# An antibody Fv against an LSD1 subclass zinc finger protein

The binder covers a patch of cysteine-bearing loops and neighboring strands on an LSD1 subclass zinc finger protein from Microbacteriaceae. The sequence shown may be just one domain of that protein.

Target: MTLFDGNALAGDLADVLGPDATSARLRCAGCGSLGVLGRARTYRTAMGSVARCVDCDSVLVTVVTDGARRWVAMPGVRAALL

Starting design: VH: QVQLVQSGAEVKKPGSSVKVSCKASGGTFRNYLISWVRQAPGQGLEWMGWINLKNGNTNYAQKFQGRVIITADESSNTAYMELNSLKSEDTAVYYCAKLSYFRSPSDIGGSGFSLEIWGQGTMVTVSS VL: DIVLTQTPLSLPVSLGDQASISCRSSQSLVDDFGISSLHWYLQKPGQSPKLLIYKASNRASGVPDRFSGSGSGTDFTLKISRVEAEDLGVYFCSQSDYSNIFTFGAGTKLELK

Predicted structure:
């Protein structure tokens, strides 16, 4: 398990949030903070990557792969400002 | 470790308001949320709302929307819970609590937090 | 709205007994990683609740091995392999969502016969 900032998700999220995905500002559902994805606490494991809110540590974005497919979810994002 | 210390017990009349304080001290903050949970005598636990100490954002349980006001003083790391229009059924111990924070690889993907650190509780009695 | 239903509401035991407490959720609690964020607390008389088990099966720091949690999705169980006097009190299950909204079961009182 390795800790990164949210810039580690740039490639994974380009199709969802566009080429400047890590500059997106995300409203955390868990605590209401508005923060830049590139600064989120981001963890990579063999199973996938998780970006967490810097203010409450709640899950913002998950990226999970099952071989040929990539599953992107933003379960802790209430809104994104691009 | 972070500790949560609450203000002392209060006795109130119906129709009045109460404001309970919760001061966070010690340790390093990774999570700025303080939740408020109450427990009527002999009853279960009931979540009331949270506040983000860093920016003042709040979220209230539907049941308390319109009667509860949660505020914070970031400079003193203190949260306040004010409950208005008190009724006898508001007689309860009021707790503040902090969410757990990510510690290990087994926690990496989990969504919901537990309430790991609890204040000592503040008894509020509402009686005529 | 998620409802957590605990059974039994009262569990009389003798010291040394095995005890088993159930918590059922009205909706599945499984997240994207297959983890169910169902937590267990013990509240002893006159004390604040204390976390026992987080995410269905993980013991909190300092919690003895005689406590174990199991289950996933909607059905969860807390077991105590040999009840000791310090285990008496009220047990609550709890869940939270991505907005950090918490719900609690009604509690199970573990008491001496």
């Amino acid at each position: 398990m390795t800790l990164f900032d949210g810039n580690a998700l740039a490639g994974d999220l380009a199709d969802v949030l566009g080429p400047d995905a890590t500059s997106a500002r995300l409203r955390c559902a868990g605590c209401g903070s508005l923060g830049v994805l590139g600064r989120a606490r981001t963890y990579r494991t063999a199973m996938g990557s998780v970006a967490r809110c810097v203010d409450c540590d709640s899950v913002l974005v998950t990226v999970v792969t099952d071989g040929a497919r990539r599953w992107v979810a933003m379960p802790g994002v209430r809104a994104a400002l691009l | 470790q972070v500790q949560l210390v609450q203000s002392g017990a209060e006795v109130k009349k119906p129709g009045s308001s109460v404001k309970v304080s919760c001061k966070a001290s010690g340790g390093t903050f990774r999570n700025y949320l303080i939740s408020w949970v109450r427990q009527a005598p002999g009853q279960g636990l009931e979540w009331m709302g949270w506040i983000n100490l860093k920016n003042g954002n709040t979220n209230y349980a539907q049941k308390f929307q319109g009667r509860v006001i949660i505020t914070a003083d970031e400079s003193s790391n203190t949260a306040y819970m004010e409950l208005n229009s008190l009724k006898s059924e508001d007689t309860a111990v009021y707790y503040c609590a902090k969410l757990s924070y990510f510690r290990s690889p087994s926690d990496i993907g989990g969504s919901g937090f537990s309430l790991e650190i609890w204040g000592q509780g503040t008894m509020v009695t509402v009686s005529s | 709205d998620i409802v957590l239903t605990q059974t039994p509401l009262s569990l009389p035991v003798s010291l040394g007994d095995q005890a088993s407490i159930s918590c059922r959720s009205s909706q599945s609690l499984v997240d994207d990683f297959g983890i169910s964020s169902l937590h267990w607390y013990l509240q002893k008389p006159g004390q604040s609740p204390k976390l026992l088990i987080y995410k269905a099966s993980n013991r909190a720091s300092g919690v003895p091995d005689r406590f174990s949690g199991s289950g996933s999705g909607t059905d969860f169980t807390l077991k105590i392999s040999r009840v000791e006097a310090e285990d008496l009190g009220v047990y609550f299950c709890s869940q939270s969502d991505y907005s950090n909204i918490f719900t609690f079961g009604a509690g199970t009182k573990l008491e001496l016969k």

Every structure and binding outcome here is a computer prediction, and none has been measured. Binder residues are marked heavy or light and numbered sequentially along each chain, not by an antibody numbering scheme. Each mutant is made from, and compared with, the best design so far, called the working design.

## The CDR3 loops and heavy CDR2

Q: Heavy G109, in CDR3, only grazes target V50, R52 and V59. Does G109→Y help or harm binding?

A: Neither, really, in the prediction, so it is not kept. The tyrosine hydrogen-bonds to target T45 and rests against T45 and M47. Meanwhile, backbone hydrogen bonds to target R41 and R52 disappear elsewhere, so gains and losses may cancel.

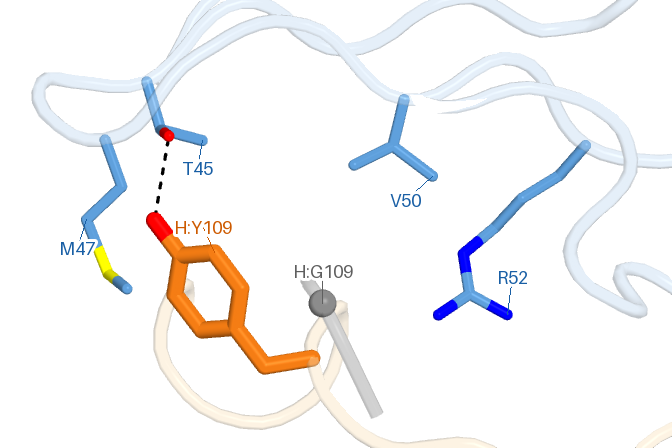
Heavy G109→Y near target T45, M47, V50 and R52, with the old side chain gray, the new one orange and the target's residues blue. Each close-up shows one of several predicted models, with close polar atoms joined by dashes; the discussion ignores those that don't recur across predictions.

Q: Light S99, in CDR3, lightly brushes target A29 and G30. Does S99→H compromise recognition of the target?

A: Yes, predicted recognition is compromised, and serine stays. No reliable pose emerges. Both neighbors, light Y98 and N100, hydrogen-bond to the backbone of target G30, so a bulky ring between them may crowd a close fit.

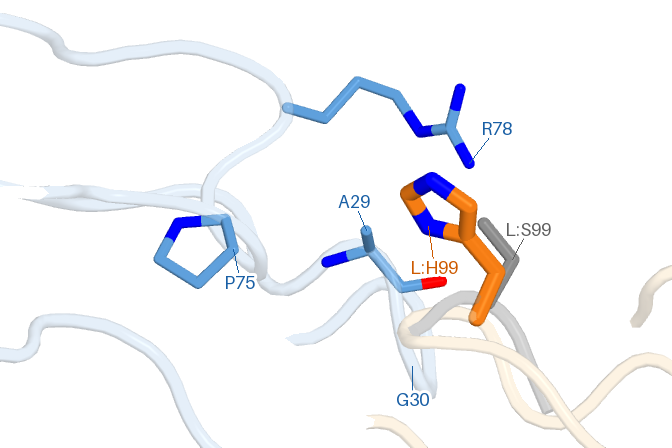
Light S99→H, laid onto the earlier pose, near target A29, G30, P75 and R78.

Q: Heavy N57, in CDR2, lies against target G32 and hydrogen-bonds to its backbone. In CDR3, heavy R103 has no steady contact and heavy P105 rests on target M1. Is heavy N57→I/R103→D/P105→E an improvement?

A: No, it is a predicted step backward and is dropped. Its pose is too uncertain to read. Adding two acids near an acidic target loop, or losing proline's rigidity, could be responsible, but no single substitution can be blamed.

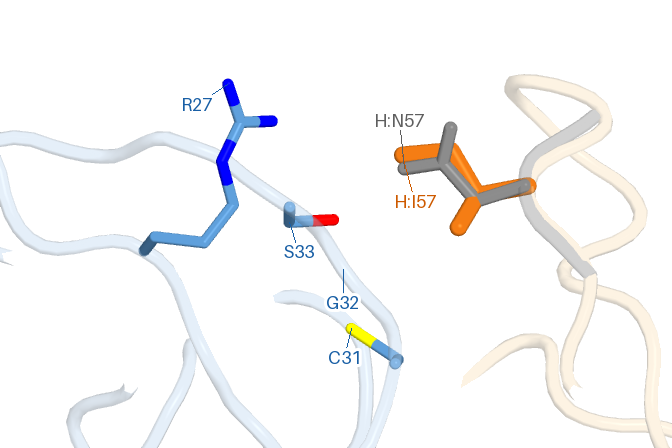
Heavy N57→I, laid onto the earlier pose, near target R27, C31, G32 and S33.

## Heavy CDR1 and CDR2

Q: Heavy Y32, in CDR1, leans on target D55, and their backbones share a hydrogen bond. Would Y32→A make the binder better?

A: Probably not; predicted binding looks unchanged, and the working design stands. Alanine gives up the packing but keeps the backbone bond, suggesting that the ring contributes little.

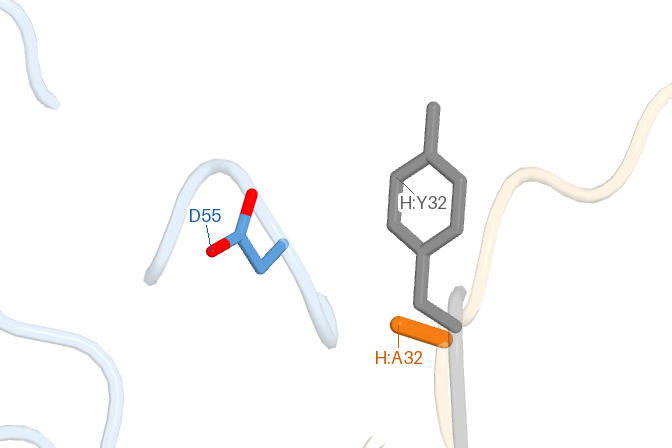
Heavy Y32→A beside target D55.

Q: Heavy N57 still touches target G32 and bonds to its backbone. Does N57→F help or harm?

A: It helps, by prediction, and this mutant becomes the working design. Phenylalanine loses the hydrogen bond but still lies on target G32. Glycine leaves its backbone exposed, and a broad nonpolar side chain may cover it better than a small amide does.

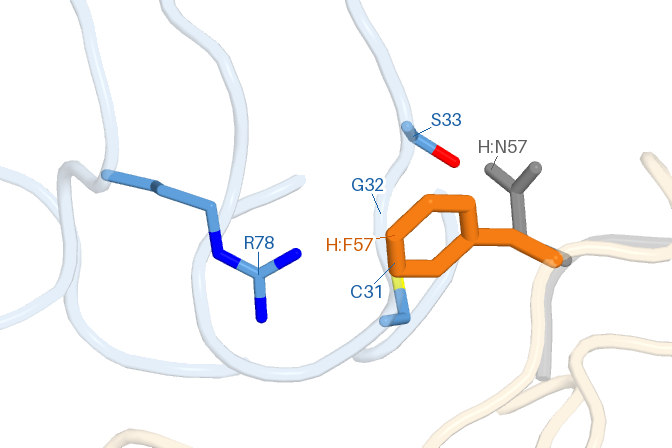
Heavy N57→F near target C31, G32, S33 and R78.

## Heavy CDR3 and the surrounding loops

Q: Heavy F102, in CDR3, nestles against target M1, Y43 and R52, with a backbone hydrogen bond to target D57. Does F102→S compromise recognition?

A: Yes, modelled recognition suffers, so phenylalanine stays. Serine retains the backbone bond and the contact with target R52 but no longer reaches M1 or Y43. The ring's nonpolar bulk probably matters here.

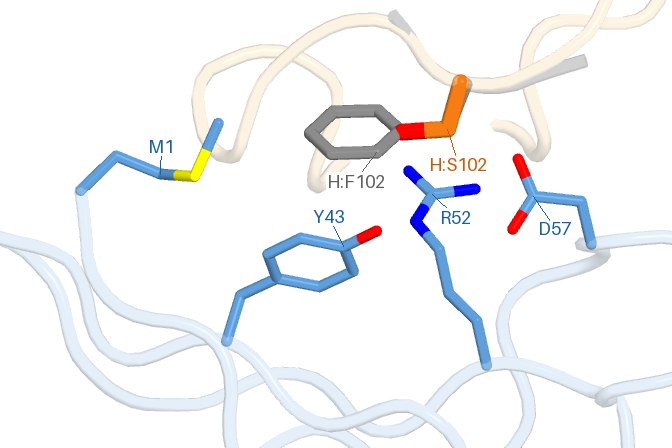
Heavy F102→S among target M1, Y43, R52 and D57.

Q: Heavy N55, in CDR2, hydrogen-bonds to target S33. Heavy F102 has the contacts just described, and heavy G109 skims target R52. Is heavy N55→R/F102→E/G109→W an improvement?

A: No, it is computed to be a step backward and is set aside. The arginine forms a salt bridge with target D55, and the tryptophan covers target M47, V50, T62 and V64. However, the glutamate hardly reaches target R52, and light F33 loses target M47 and V50. Given the serine result, removing heavy F102 is a plausible cause, though this mutant does not isolate it.

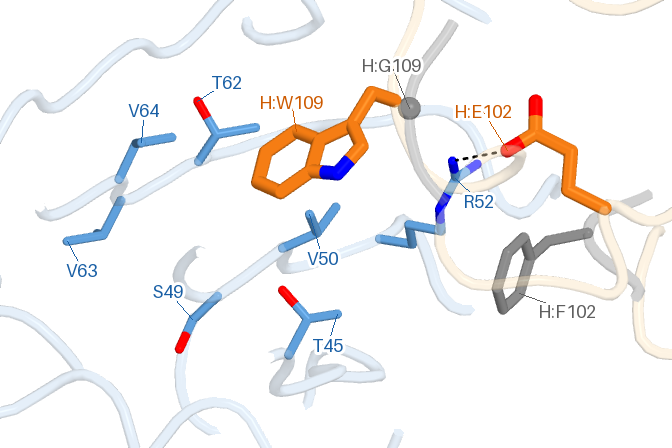
Heavy G109→W/F102→E near target T45, V50, R52, T62 and V64.

## The CDR1 loops

Q: Heavy N31 touches target C56 and bonds to its backbone, heavy Y32 holds target D55, and light D32 grazes target M47 and V64. Would heavy N31→S/Y32→V with light D32→N make the binder better?

A: Probably, yes. Predicted binding improves, and all three are carried forward. The serine touches target D55 and bonds to its backbone, while the valine and asparagine have no steady contacts. Heavy R30 trades its contacts with target R41, Y43 and D57 for a bond to the V54 backbone, and heavy Y101 gains a hydrogen bond to target R52. The interface seems to resettle, and the credit cannot be divided.

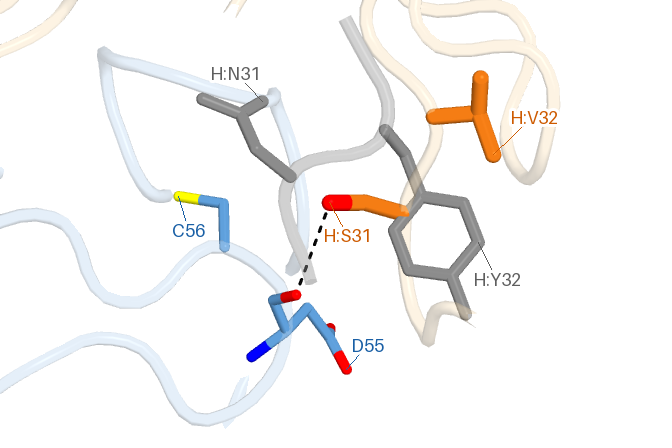
Heavy N31→S/Y32→V beside target D55 and C56, with the old binder laid onto the new pose.

## Along heavy CDR3

Q: Heavy I108 sits on target T45 and V50 and makes a backbone hydrogen bond to target R52. Does I108→L help or harm?

A: Neither, as modelled, so isoleucine remains. Leucine keeps both packing partners and adds target M1, but loses the hydrogen bond. Either branched nonpolar side chain seems to suit this strand surface.

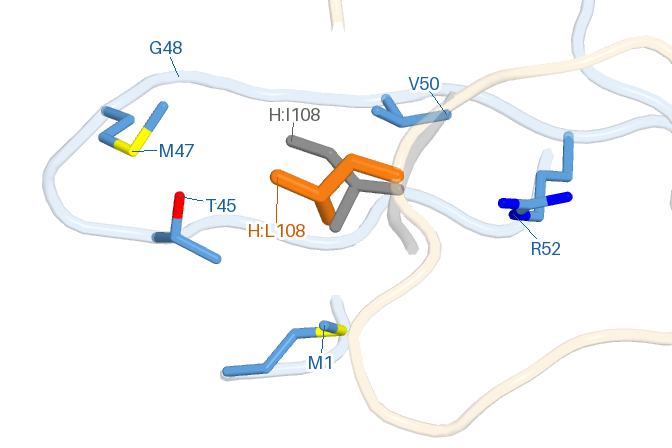
Heavy I108→L near target M1, T45, V50 and R52.

Q: Heavy F113 presses against target C56 and S58. Does F113→N compromise recognition?

A: No, predicted recognition improves, and the substitution joins the working design. Asparagine hydrogen-bonds to the backbone of target D57. Heavy S31 now touches target C56 and heavy V32 pairs backbones with target D55, although some other hydrogen bonds go. A small amide probably suits this polar loop better than a large ring.

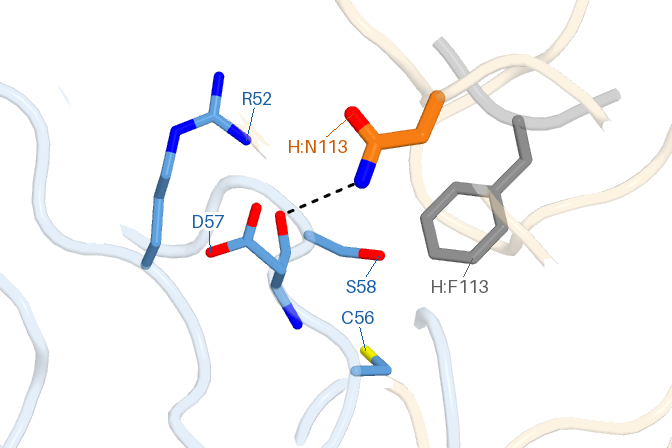
Heavy F113→N near target R52, C56, D57 and S58.

Q: Heavy S100 has no lasting contact with the target. Is S100→A an improvement?

A: No, it is predicted to be on par and is not adopted. Alanine makes no steady contact either, and the hydroxyl appears dispensable.

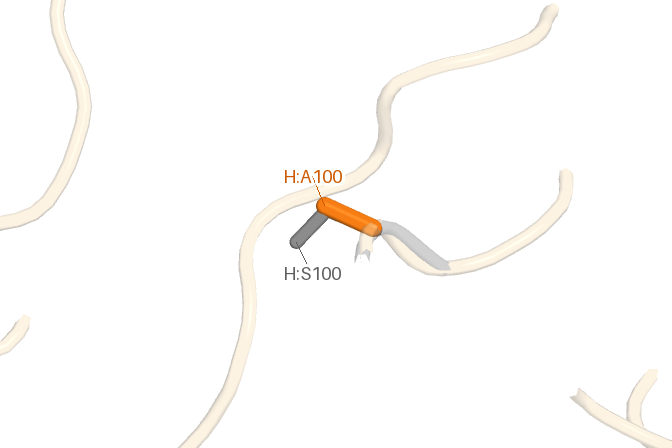
Heavy S100→A, with no target residue close enough to draw.

## Contacts from CDR1 and CDR2

Q: Heavy L33 in CDR1 touches target C31 and C56, and heavy W50 in CDR2 covers target G30 and C31. Light F33 in CDR1 spans target M47, G48, V50, T62 and V64. Would heavy L33→I/W50→F with light F33→L make the binder better?

A: Probably not; it looks far worse in the prediction and is discarded. The isoleucine keeps both cysteines, but the phenylalanine only brushes target G30, and the leucine retains just target V50 and V64. Heavy S31 and V32 also lose their contacts. Shrinking two aromatic side chains likely leaves gaps, though their separate costs are unknown.

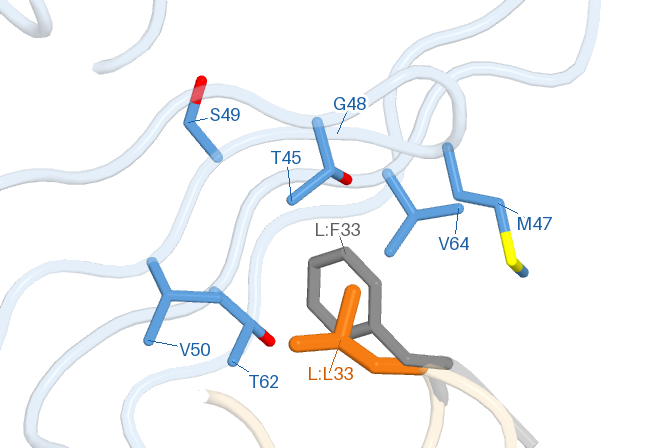
Light F33→L near target M47, G48, V50, T62 and V64.

Q: Heavy F57 now rests on target R27 and G32. Does F57→M help or harm?

A: Neither is predicted, and phenylalanine is retained. Methionine loses target R27 but still covers G32, suggesting that nonpolar cover there need not be aromatic.

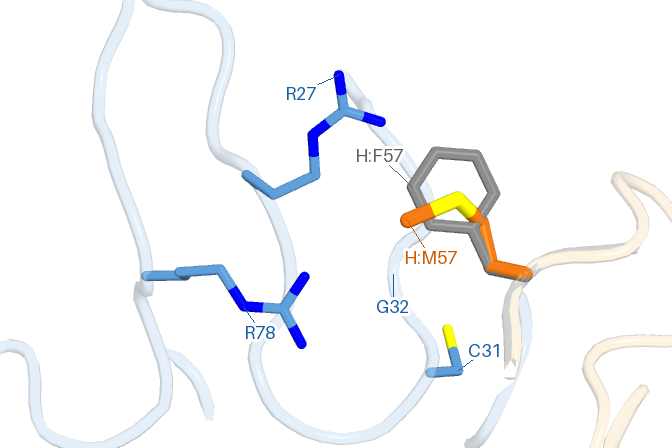
Heavy F57→M near target R27, C31, G32 and R78.

## Small residues in heavy CDR3

Q: Heavy G110 makes only glancing contact with target V59. Does G110→I compromise recognition?

A: Yes, severely so in the prediction, and glycine stays. Isoleucine merely grazes target R52 and V59, while heavy S31 and L33 lose target C56 and heavy V32 loses its bond to target D55. The loop may need glycine's flexibility or small size to seat the rest of the binder.

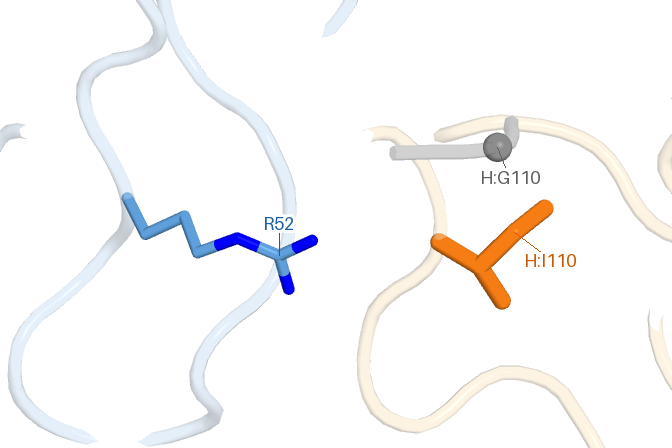
Heavy G110→I near target R52, with the old binder laid onto the new pose.

Q: Heavy S104 makes no steady target contact. Is S104→Y an improvement?

A: No, computed binding is on par, so serine remains. Tyrosine finds no steady partner, and the position probably faces away from the target.

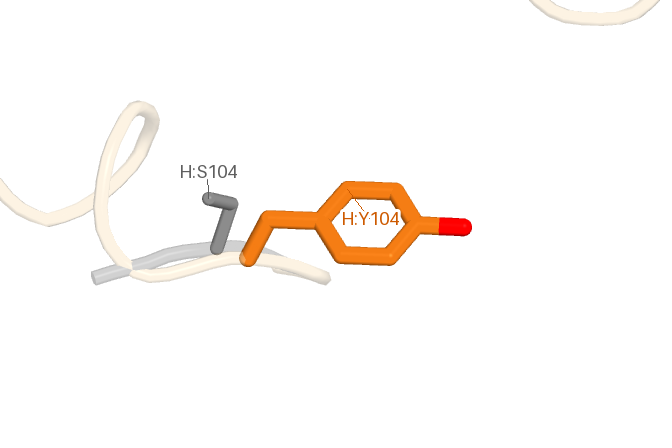
Heavy S104→Y, with no target residue close enough to draw.

## The whole interface

The best design carries heavy N31→S/Y32→V/N57→F/F113→N and light D32→N. It is predicted to bind far better than the start, with moderate confidence in the modelled interface.

Final design: VH: QVQLVQSGAEVKKPGSSVKVSCKASGGTFRSVLISWVRQAPGQGLEWMGWINLKNGFTNYAQKFQGRVIITADESSNTAYMELNSLKSEDTAVYYCAKLSYFRSPSDIGGSGNSLEIWGQGTMVTVSS VL: DIVLTQTPLSLPVSLGDQASISCRSSQSLVDNFGISSLHWYLQKPGQSPKLLIYKASNRASGVPDRFSGSGSGTDFTLKISRVEAEDLGVYFCSQSDYSNIFTFGAGTKLELK

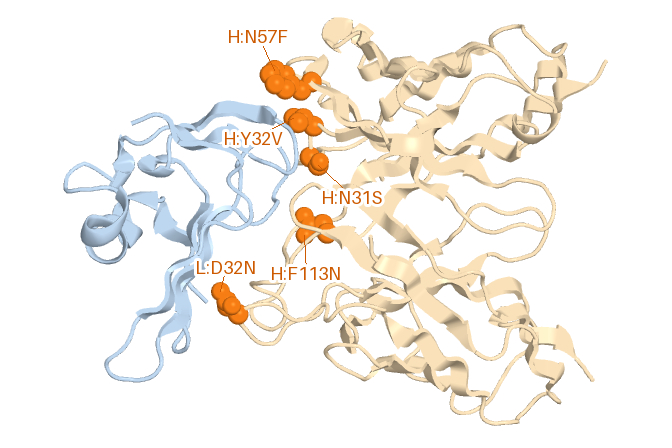
The final complex, with the target pale blue, the binder pale orange and the side chains that differ from the start as orange spheres.

Around target G30 to S33, the predictions favor broad nonpolar cover, with phenylalanine or methionine at heavy 57. Heavy L33 and W50 pack against this loop, and heavy N52, light Y98 and light N100 supply hydrogen bonds. At target D55 to S58, they favor asparagine over phenylalanine at heavy 113, alongside the heavy K54 salt bridge and a backbone bond from heavy 32, which needs no ring.

Over the strands, the favored design keeps heavy F102 against target M1, Y43 and R52, a branched nonpolar residue at heavy 108, and light F33 across target M47 to V64.

The predictions argue against bulk at heavy G110 or light S99, a polar replacement for heavy F102, and shrinking heavy W50 and light F33 together. The combination that adds acids at heavy 103 and 105 also fares poorly, while the substitutions at heavy 100 and 104, and tyrosine at heavy 109, bring no predicted gain.